# Antibody substitutions against a Methylobacterium DUF2188 domain

A tryptophan, the only one in the target sequence, lies among the aromatic and charged side chains that make up this site. The target was a DUF2188 domain-containing protein from an unclassified Methylobacterium, possibly just one domain of it, and the binder was an antibody Fv. All structures and reported effects on binding came from calculation, not experiment.

Target sequence: MATLLAFPATPSGAATTYQAYRFAANGSVRSTVPVDALDDDAAERHATTLLDGHRIELWARGRFIAHVKP

Starting Fv: VH: EVQLLESGGGLVQPGGSLRLSCAVSGISISKHKMNWVRQAPGKGLEWIGIIFVFGGTNYATWAKGRFTISRDNSKNTVYLQMNSLRAEDTAVYYCARDNPEGFDGFALGLWGQGTLVTVSS VL: DIQMTQSPSSVSASVGDRVTITCQSSPSINSRYLSWYQQKPGKAPKLLIYEASTLASGVPSRFSGSGSGTDFTLTISSLQPEDFATYYCGGRDEDTMISTFGGGTKVEIK

The predicted pose of the binder on its target:
């Protein structure tokens, strides 16, 4: 009998918490949304789903990742 | 050697305008948020605002409408435009880099020397 | 904007004394957004502590920070002559990134 595995195997890399800063039309910070993702590309794709007609800056723990535009 | 160097301070009359510059050398600001902070003579620190990499901003409530932060990443420089100046705006103005890489809280570890703005008739 | 209420406004102490400075935020803030600064006359502020309790590089171990939520403390365990300065707490609203400094505490050596 195989030992019970608690979780499936993790894809490459551990998940990281990103911060998506969502801006209002006037350029002010409207809201900040945490995004958990396995890598920068996945985080950027997730941030694209958060667009509501205004820009997003995506950051990972003090590292700038991307300017996500509608 | 990393340096932040504010300039553009001086004497200005009430109601006037002034633009400060923060020229950065030794690091690129193109991937960093930047802050402005002021300190009136003999008084405490007063946070003004923050600018994000692509120009998003936010400001202390008292600064909104009169103060505008901008940046030119190709010149590695941040600006503070001050309008409708009053005597209480007399202060040393500092720029500071937001948070070191790897940290996303609030830690201003890298400051300029400051530039003095005096608002007087 | 977050309010940061710092006390005392000044303290007179002798070399070797334990000095405690407090900062109270309204509303509460996550400790990651709380930092402490030292400023000597004519100089820019110097970061001492970030994340409420993490010492910045090169800061002597006699400095320590503690607290969470609304109440934060900077402690100097054994005051030295070079610690004569003004100390500030700073806090940030994580949703808006609007930041606020406390009013400062001037530490004077008796």
């Amino acid at each position: 009998m195989a030992t019970l595995l608690a979780f499936p195997a993790t894809p490459s890399g551990a998940a990281t918490t990103y911060q998506a800063y969502r801006f209002a039309a006037n350029g002010s910070v409207r809201s900040t949304v945490p995004v958990d993702a396995l890598d920068d590309d996945a985080a950027e794709r997730h941030a694209t789903t958060l667009l509501d007609g205004h820009r997003i800056e995506l950051w990972a723990r003090g590292r700038f990742i991307a300017h996500v535009k509608p | 050697e990393v340096q932040l160097l504010e300039s553009g301070g001086g004497l200005v009359q009430p109601g006037g305008s002034l633009r400060l510059s923060c020229a950065v050398s030794g690091i690129s600001i193109s991937k960093h948020k930047m802050n402005w902070v002021r300190q009136a003579p003999g008084k405490g620190l007063e946070w003004i605002g923050i600018i994000f990499v692509f120009g998003g901003t936010n400001y202390a409530t008292w600064a909104k409408g009169r103060f505008t932060i901008s940046r030119d990443n190709s010149k590695n420089t941040v600006y503070l435009q001050m309008n409708s100046l009053r005597a209480e705006d007399t202060a040393v103005y500092y720029c500071a880099r937001d948070n070191p890489e790897g940290f996303d809280g609030f830690a201003l570890g890298l400051w300029g020397q400051g530039t003095l703005v005096t608002v007087s008739s | 904007d977050i309010q940061m209420t710092q006390s005392p406004s000044s303290v007179s102490a002798s070399v070797g004394d334990r000095v405690t400075i407090t900062c109270q935020s309204s509303p509460s803030i996550n400790s990651r957004y709380l930092s402490w600064y030292q400023q000597k006359p004519g100089k820019a502020p110097k970061l001492l502590i970030y994340e409420a309790s993490t010492l910045a590089s090169g800061v002597p171990s006699r400095f320590s920070g503690s607290g969470s939520g609304t109440d934060f403390t900077l402690t100097i365990s054994s005051l030295q002559p070079e610690d004569f300065a003004t100390y500030y707490c700073g806090g940030r609203d994580e949703d808006t990134m609007i930041s606020t400094f406390g009013g400062g505490t001037k530490v004077e050596i008796k």

HC and LC mark the antibody's heavy and light chains, each numbered sequentially; residues without a prefix belong to the target. The site included Y21, F23, E57, W59, F64 and H67 on strands, with G27, V29, R61 and G62 in loops. A script chose the substitutions, and each variant was built on and compared with the current lead, initially the starting Fv.

## 1. HC G56N + LC T96H

HC G56 in CDR-H2 grazed F23 and G27, while LC T96 in CDR-L3 brushed V29. The pair was predicted to impair binding severely, and the complex could not be modelled reliably. Larger side chains may have crowded this edge of the site, although neither substitution was tested alone.

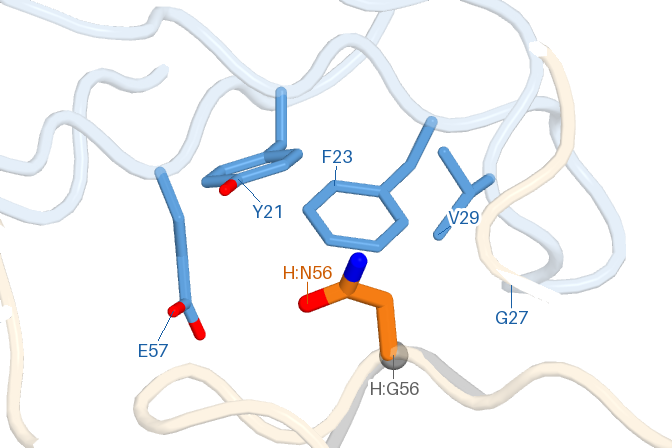
HC G56N overlaid on the earlier pose near F23, G27 and V29, with the old side chain gray, the new one orange and target residues blue. The close-ups each come from a single predicted structure, whose polar contacts are dashed; the text counts only contacts that most of the models share.

## 2. LC M97L

LC M97 in CDR-L3 rested against Y21. Computed binding went up with leucine, and this variant became the current lead. LC L97 kept the Y21 contact, and HC N58 now reached V29. A branched, less flexible hydrophobic side chain may have settled more readily against the tyrosine ring.

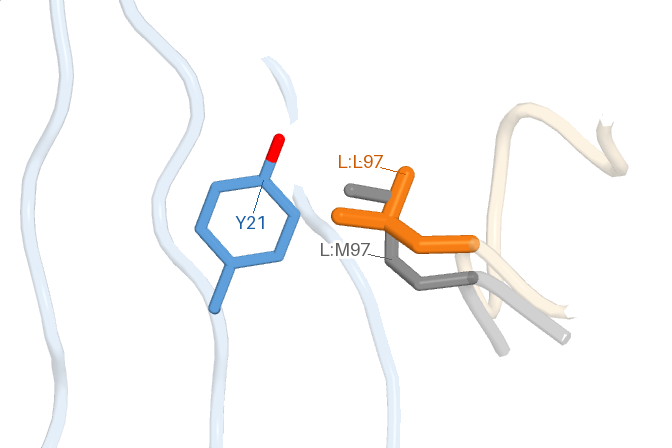
LC M97L beside target Y21.

## 3. HC K31G

HC K31 in CDR-H1 lay against F64. The calculation strongly disfavored glycine and yielded no dependable complex. Removing lysine's hydrocarbon stem from the ring, or loosening the loop, may have been costly in this particular background.

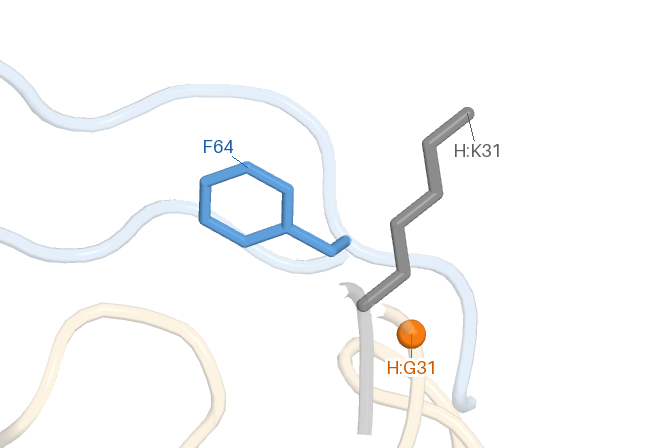
HC K31G overlaid on the earlier pose next to F64.

## 4. LC D95S

LC D95 in CDR-L3 formed a backbone hydrogen bond with T32. Serine was predicted to be tolerated, with essentially no change, so the current lead stayed. The bond persisted, suggesting that it did not need the carboxylate.

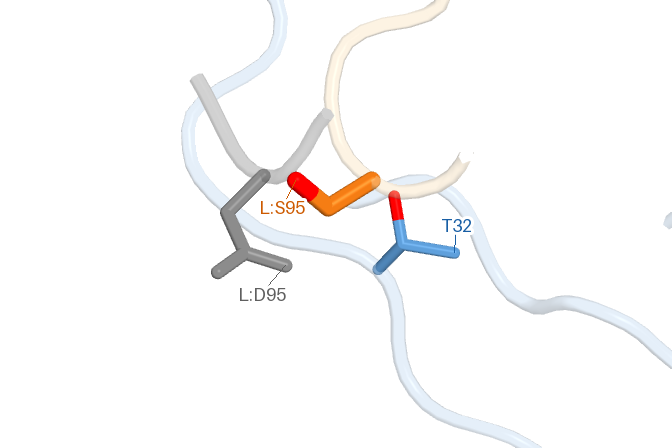
LC D95S beside target T32.

## 5. HC F52L + HC F54L + LC T96M + LC L97I

In CDR-H2, HC F52 contacted Y21, F23, V29 and E57, while HC F54 lay against F64 and H67 and made a backbone hydrogen bond with E57. LC L97 touched Y21, and LC T96 had no lasting partner. Computed binding fell sharply, leaving the arrangement of the complex uncertain. Losing two aromatic rings was a plausible cause, but the light-chain substitutions could also have contributed.

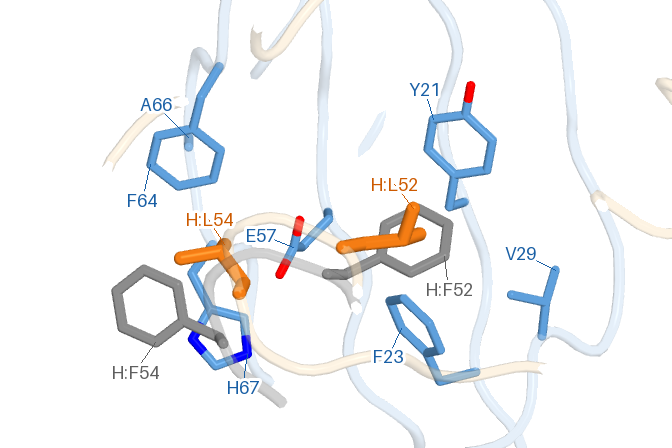
HC F52L + HC F54L overlaid on the earlier pose among Y21, F23, V29, F64 and H67.

## 6. HC F54R

The ring of HC F54 sat against F64 and H67, with a backbone hydrogen bond to E57 alongside. Arginine was predicted to be highly damaging, and no trustworthy model emerged. Despite the nearby acidic E57, a flexible, charged side chain was probably a poor replacement for a nonpolar ring.

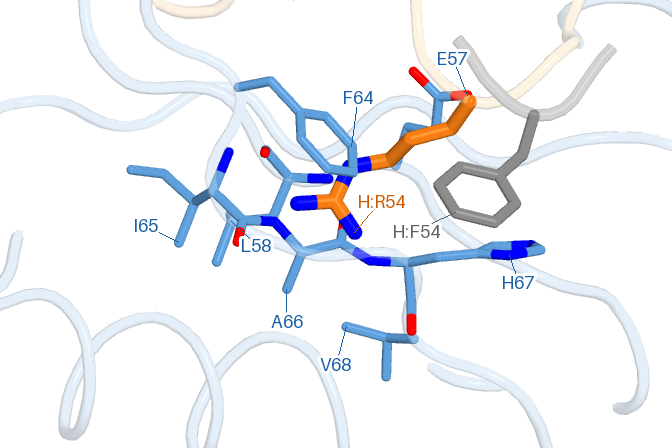
HC F54R overlaid on the earlier pose near E57, F64 and H67.

## 7. HC K33F + HC T57S + HC D104E + LC E94H

HC K33 in CDR-H1 leaned on W59, and HC T57 in CDR-H2 paired its backbone with those of G27 and V29. HC D104 in CDR-H3 touched R61, whereas LC E94 in CDR-L3 had no consistent contact. The combination was predicted to diminish binding.

HC F33 and HC E104 kept their predecessors' partners, and LC H94 skimmed Y21. HC S57 retained the bond to G27 but lost the one to V29. Weaker backbone pairing may have mattered, though the loss could not be assigned to one substitution.

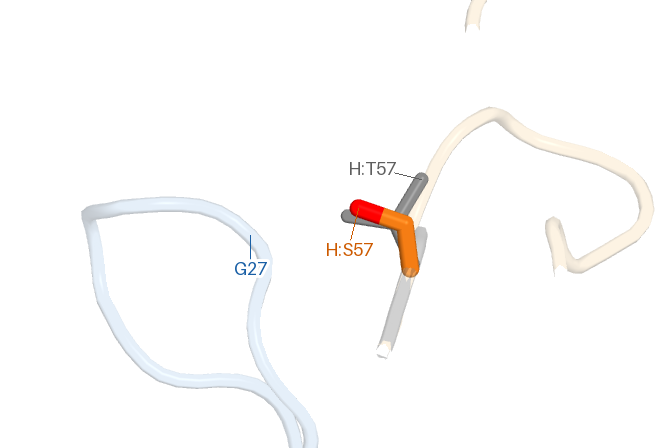
HC T57S beside G27, with the old binder overlaid on the new pose.

## 8. HC F52N + HC F54Y + HC G102Y + LC L97Y

HC F52 met Y21, F23, V29 and E57; HC F54 engaged E57, F64 and H67. HC G102 in CDR-H3 lightly touched R61 and G62, and LC L97 rested on Y21. This set was heavily disfavored by the calculation, which could not place the antibody with confidence. A small polar residue in an aromatic patch, or crowding by the tyrosines, could have been responsible.

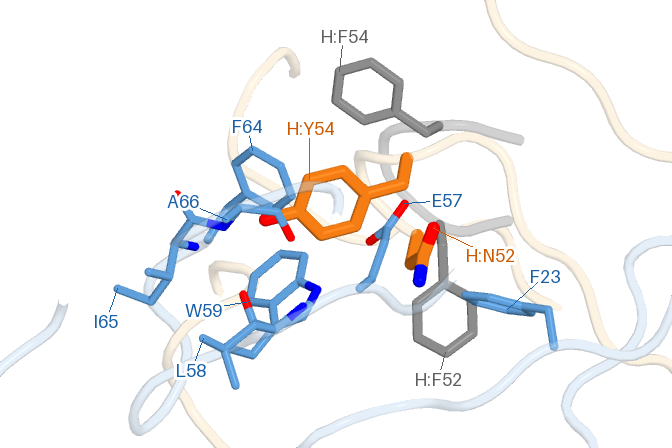
HC F54Y + HC F52N overlaid on the earlier pose near F23, E57, W59 and F64.

## 9. HC F54H

Here the only substitution was at HC F54, the ring adjoining F64 and H67. With histidine, computed binding dropped steeply and the binding mode was unresolved. A flat ring was apparently not sufficient, perhaps because imidazole is smaller and more polar than phenyl.

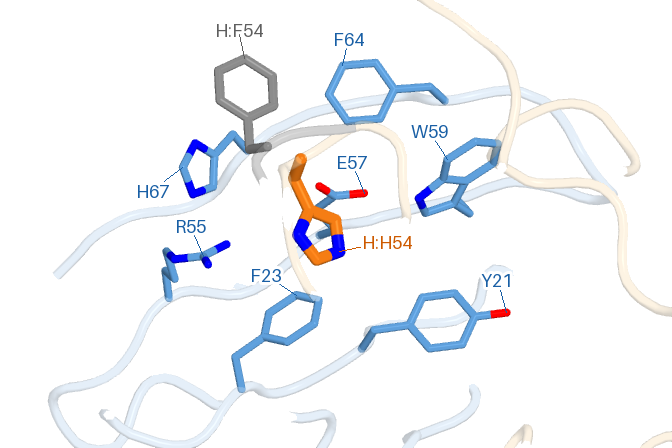
HC F54H overlaid on the earlier pose near E57, F64 and H67.

## 10. HC V53A

HC V53 in CDR-H2 nestled against W59 and F64 and formed a backbone hydrogen bond with E57. Alanine was predicted to impair binding. It kept all these partners, so the contacts gave no clear explanation; it may have filled the space less completely in this pose.

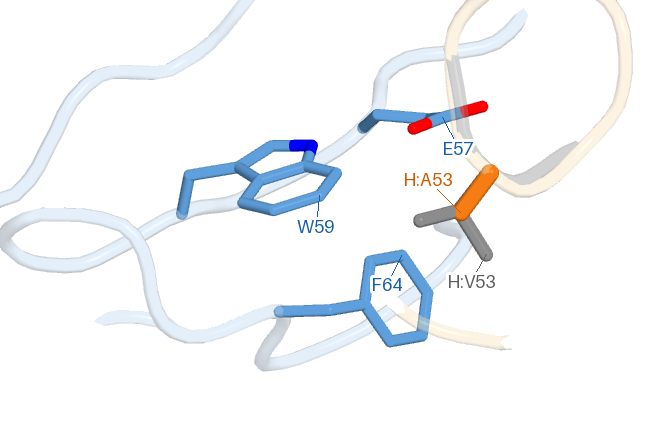
HC V53A near E57, W59 and F64, with the old binder overlaid on the new pose.

## 11. HC F54Y

This variant added a hydroxyl to HC F54, whose ring contacted F64 and H67. The predicted damage to binding was large, and no reliable complex was obtained. The hydroxyl may have lacked room or a hydrogen-bond partner. Together with the arginine and histidine results, this suggested a need for a nonpolar ring of closely matched size.

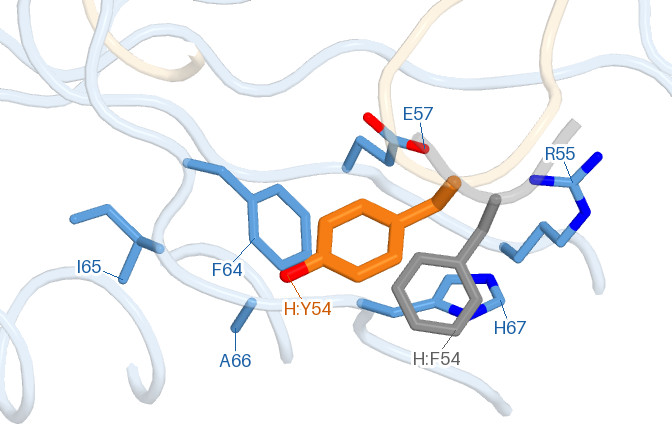
HC F54Y overlaid on the earlier pose near R55, E57, F64 and H67.

## 12. HC K33L + HC V53A + HC F106Y + LC D95S

HC K33 touched W59, while HC V53 met W59 and F64 and bonded to E57. HC F106 in CDR-H3 had no persistent target contact, and LC D95 had its backbone hydrogen bond with T32. Together the substitutions were predicted to boost binding, and all four passed into the current lead.

The pose shifted. HC L33 and HC A53 kept the earlier contacts, and LC S95 both bonded to and rested against T32. HC Y106 lay against R61 and G62 and hydrogen-bonded to the G62 backbone. HC F52 exchanged E57 for W59, while HC F54 gained packing against E57.

The new tyrosine anchor and an uncharged neighbor for W59 were plausible contributors, but neither was isolated. Alone, HC V53A had been disfavored and LC D95S neutral, so the surrounding changes evidently mattered.

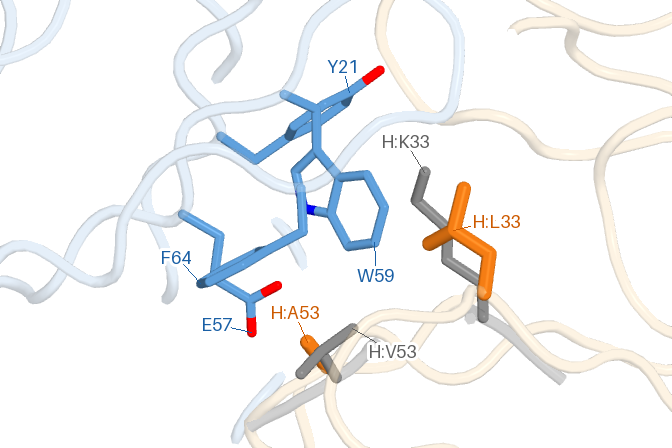
HC V53A + HC K33L with Y21, E57, W59 and F64.

## 13. HC K31G + HC N58S

HC K31 still lay against F64, and HC N58 in CDR-H2 contacted V29. The calculation favored this pair, which was carried forward as the current lead.

HC G31 only grazed W59 and F64, HC S58 brushed V29, and LC S95 lost its packing against T32. These lighter contacts did not explain the gain. Since HC K31G alone had been strongly disfavored in variant 3, the shifted pose or the accompanying serine may have made the lysine dispensable.

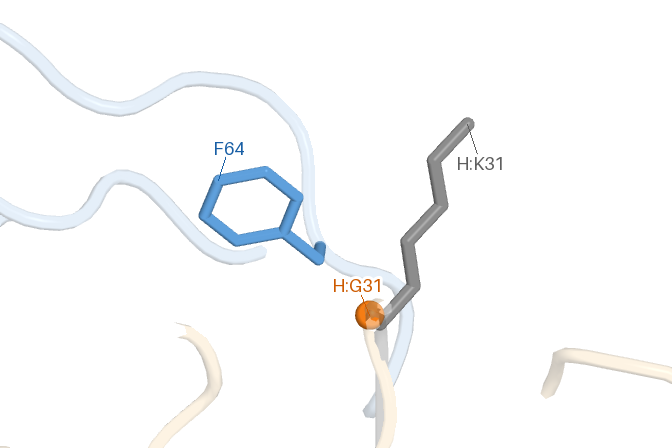
HC K31G next to F64.

## 14. HC L33H + HC F52W + LC E94Q + LC L97S

HC L33 rested on W59, HC F52 on Y21, F23, V29 and W59, and LC L97 on Y21. LC E94 now hydrogen-bonded to Q19 and made a backbone hydrogen bond with Y21. Computed binding went far down, with no credible model of the complex. Tryptophan may have been too bulky, and histidine and serine replaced hydrophobic contacts with polar groups, but their effects could not be separated.

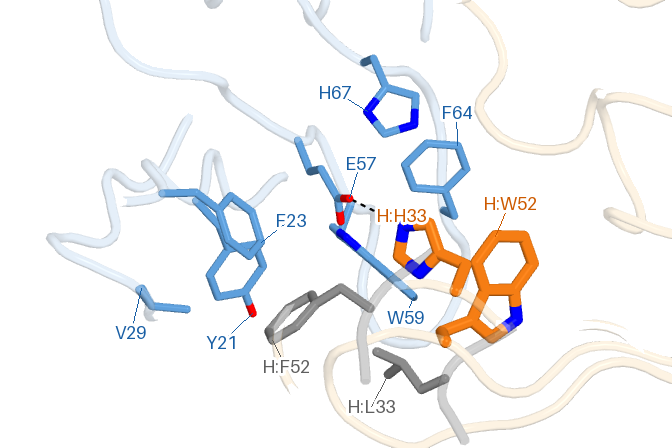
HC F52W + HC L33H among Y21, F23, V29 and W59.

## 15. HC F52L + LC R32M

HC F52 contacted the patch of Y21, F23, V29 and W59. LC R32 in CDR-L1 lay against R61 despite their shared positive charge. The pair was predicted to diminish binding greatly, and the antibody's placement became uncertain. Any relief of charge repulsion may have been outweighed by losing the phenyl ring or the contact between the arginines.

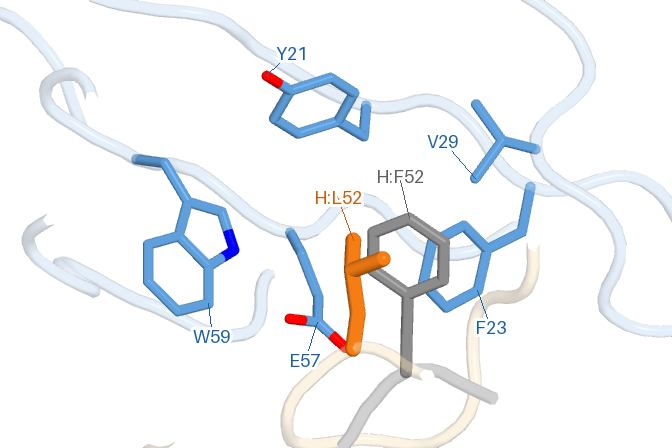
HC F52L near Y21, F23, V29 and W59.

## 16. HC A53D

HC A53 sat against W59 and F64, with a backbone hydrogen bond to E57. Aspartate was strongly disfavored by the calculation.

HC D53 kept that bond and the F64 contact and gained a hydrogen bond to H67, but it lost W59 and brought negative charge close to E57. HC F54 gained contacts with F23 and R55 while losing F64 and its backbone hydrogen bond to R55. Charge repulsion and disturbed aromatic packing probably outweighed the new interactions.

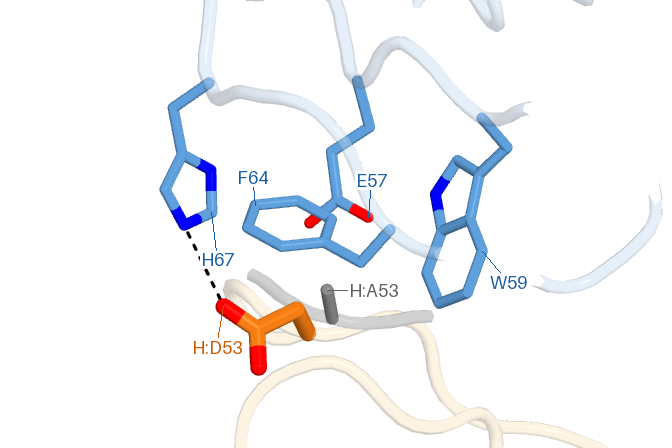
HC A53D near E57, W59, F64 and H67, with the old binder overlaid on the new pose.

## 17. HC F52K + LC S95L

HC F52 lay among Y21, F23, V29 and W59, and LC S95 formed a backbone hydrogen bond with T32. A large loss of binding was predicted, and the complex could not be modelled convincingly. Placing a charge in the hydrophobic patch was a likely cause, though leucine near T32 may also have interfered.

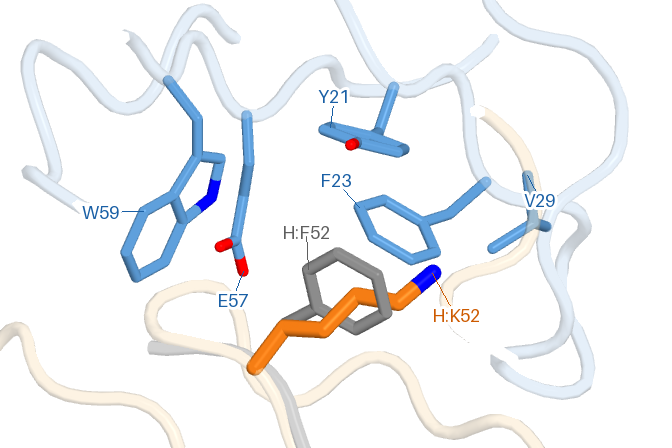
HC F52K overlaid on the earlier pose among Y21, F23, V29 and W59.

## What the target wants from a binder

Variant 13 was the best overall, with much better predicted binding than the start and a confidently modelled interface. It carried HC K31G + HC K33L + HC V53A + HC N58S + HC F106Y + LC D95S + LC M97L.

Final Fv: VH: EVQLLESGGGLVQPGGSLRLSCAVSGISISGHLMNWVRQAPGKGLEWIGIIFAFGGTSYATWAKGRFTISRDNSKNTVYLQMNSLRAEDTAVYYCARDNPEGFDGYALGLWGQGTLVTVSS VL: DIQMTQSPSSVSASVGDRVTITCQSSPSINSRYLSWYQQKPGKAPKLLIYEASTLASGVPSRFSGSGSGTDFTLTISSLQPEDFATYYCGGRDESTLISTFGGGTKVEIK

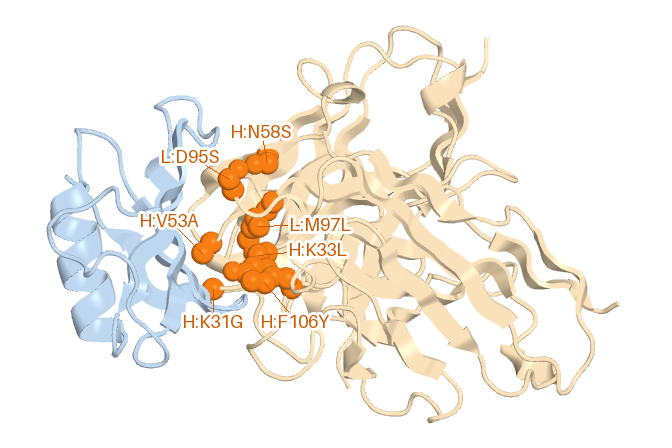
The whole final complex, with the target pale blue, the binder pale orange and side chains that differ from the start as orange spheres.

The predictions favored a nonpolar core built on CDR-H2. Phenylalanine suited HC 54, against F64 and H67, and HC 52, against Y21, F23, V29 and W59, although the latter was only ever changed alongside other positions. Between them, HC 53 called for a small nonpolar residue, with the choice of valine or alanine depending on context. Leucine was favored at LC 97 against Y21 and accommodated at HC 33 against W59.

Polar contacts surrounded this core in the model. Backbone hydrogen bonds linked CDR-H2 to G27, R55 and E57, and LC S95 to T32, while LC E94 bonded to Q19 and Y21. At the R61–G62 loop, HC N99 and HC Y106 bonded to the G62 backbone, HC G105 paired with the R61 backbone, and LC E51 formed a salt bridge with R61.

The calculations argued against polar or charged replacements at HC 54, an acid at HC 53 beside E57, and combinations that removed HC F52. They also favored judging side-chain trimming at HC 31 and HC 53 in context, since substitutions disfavored alone were later part of predicted improvements.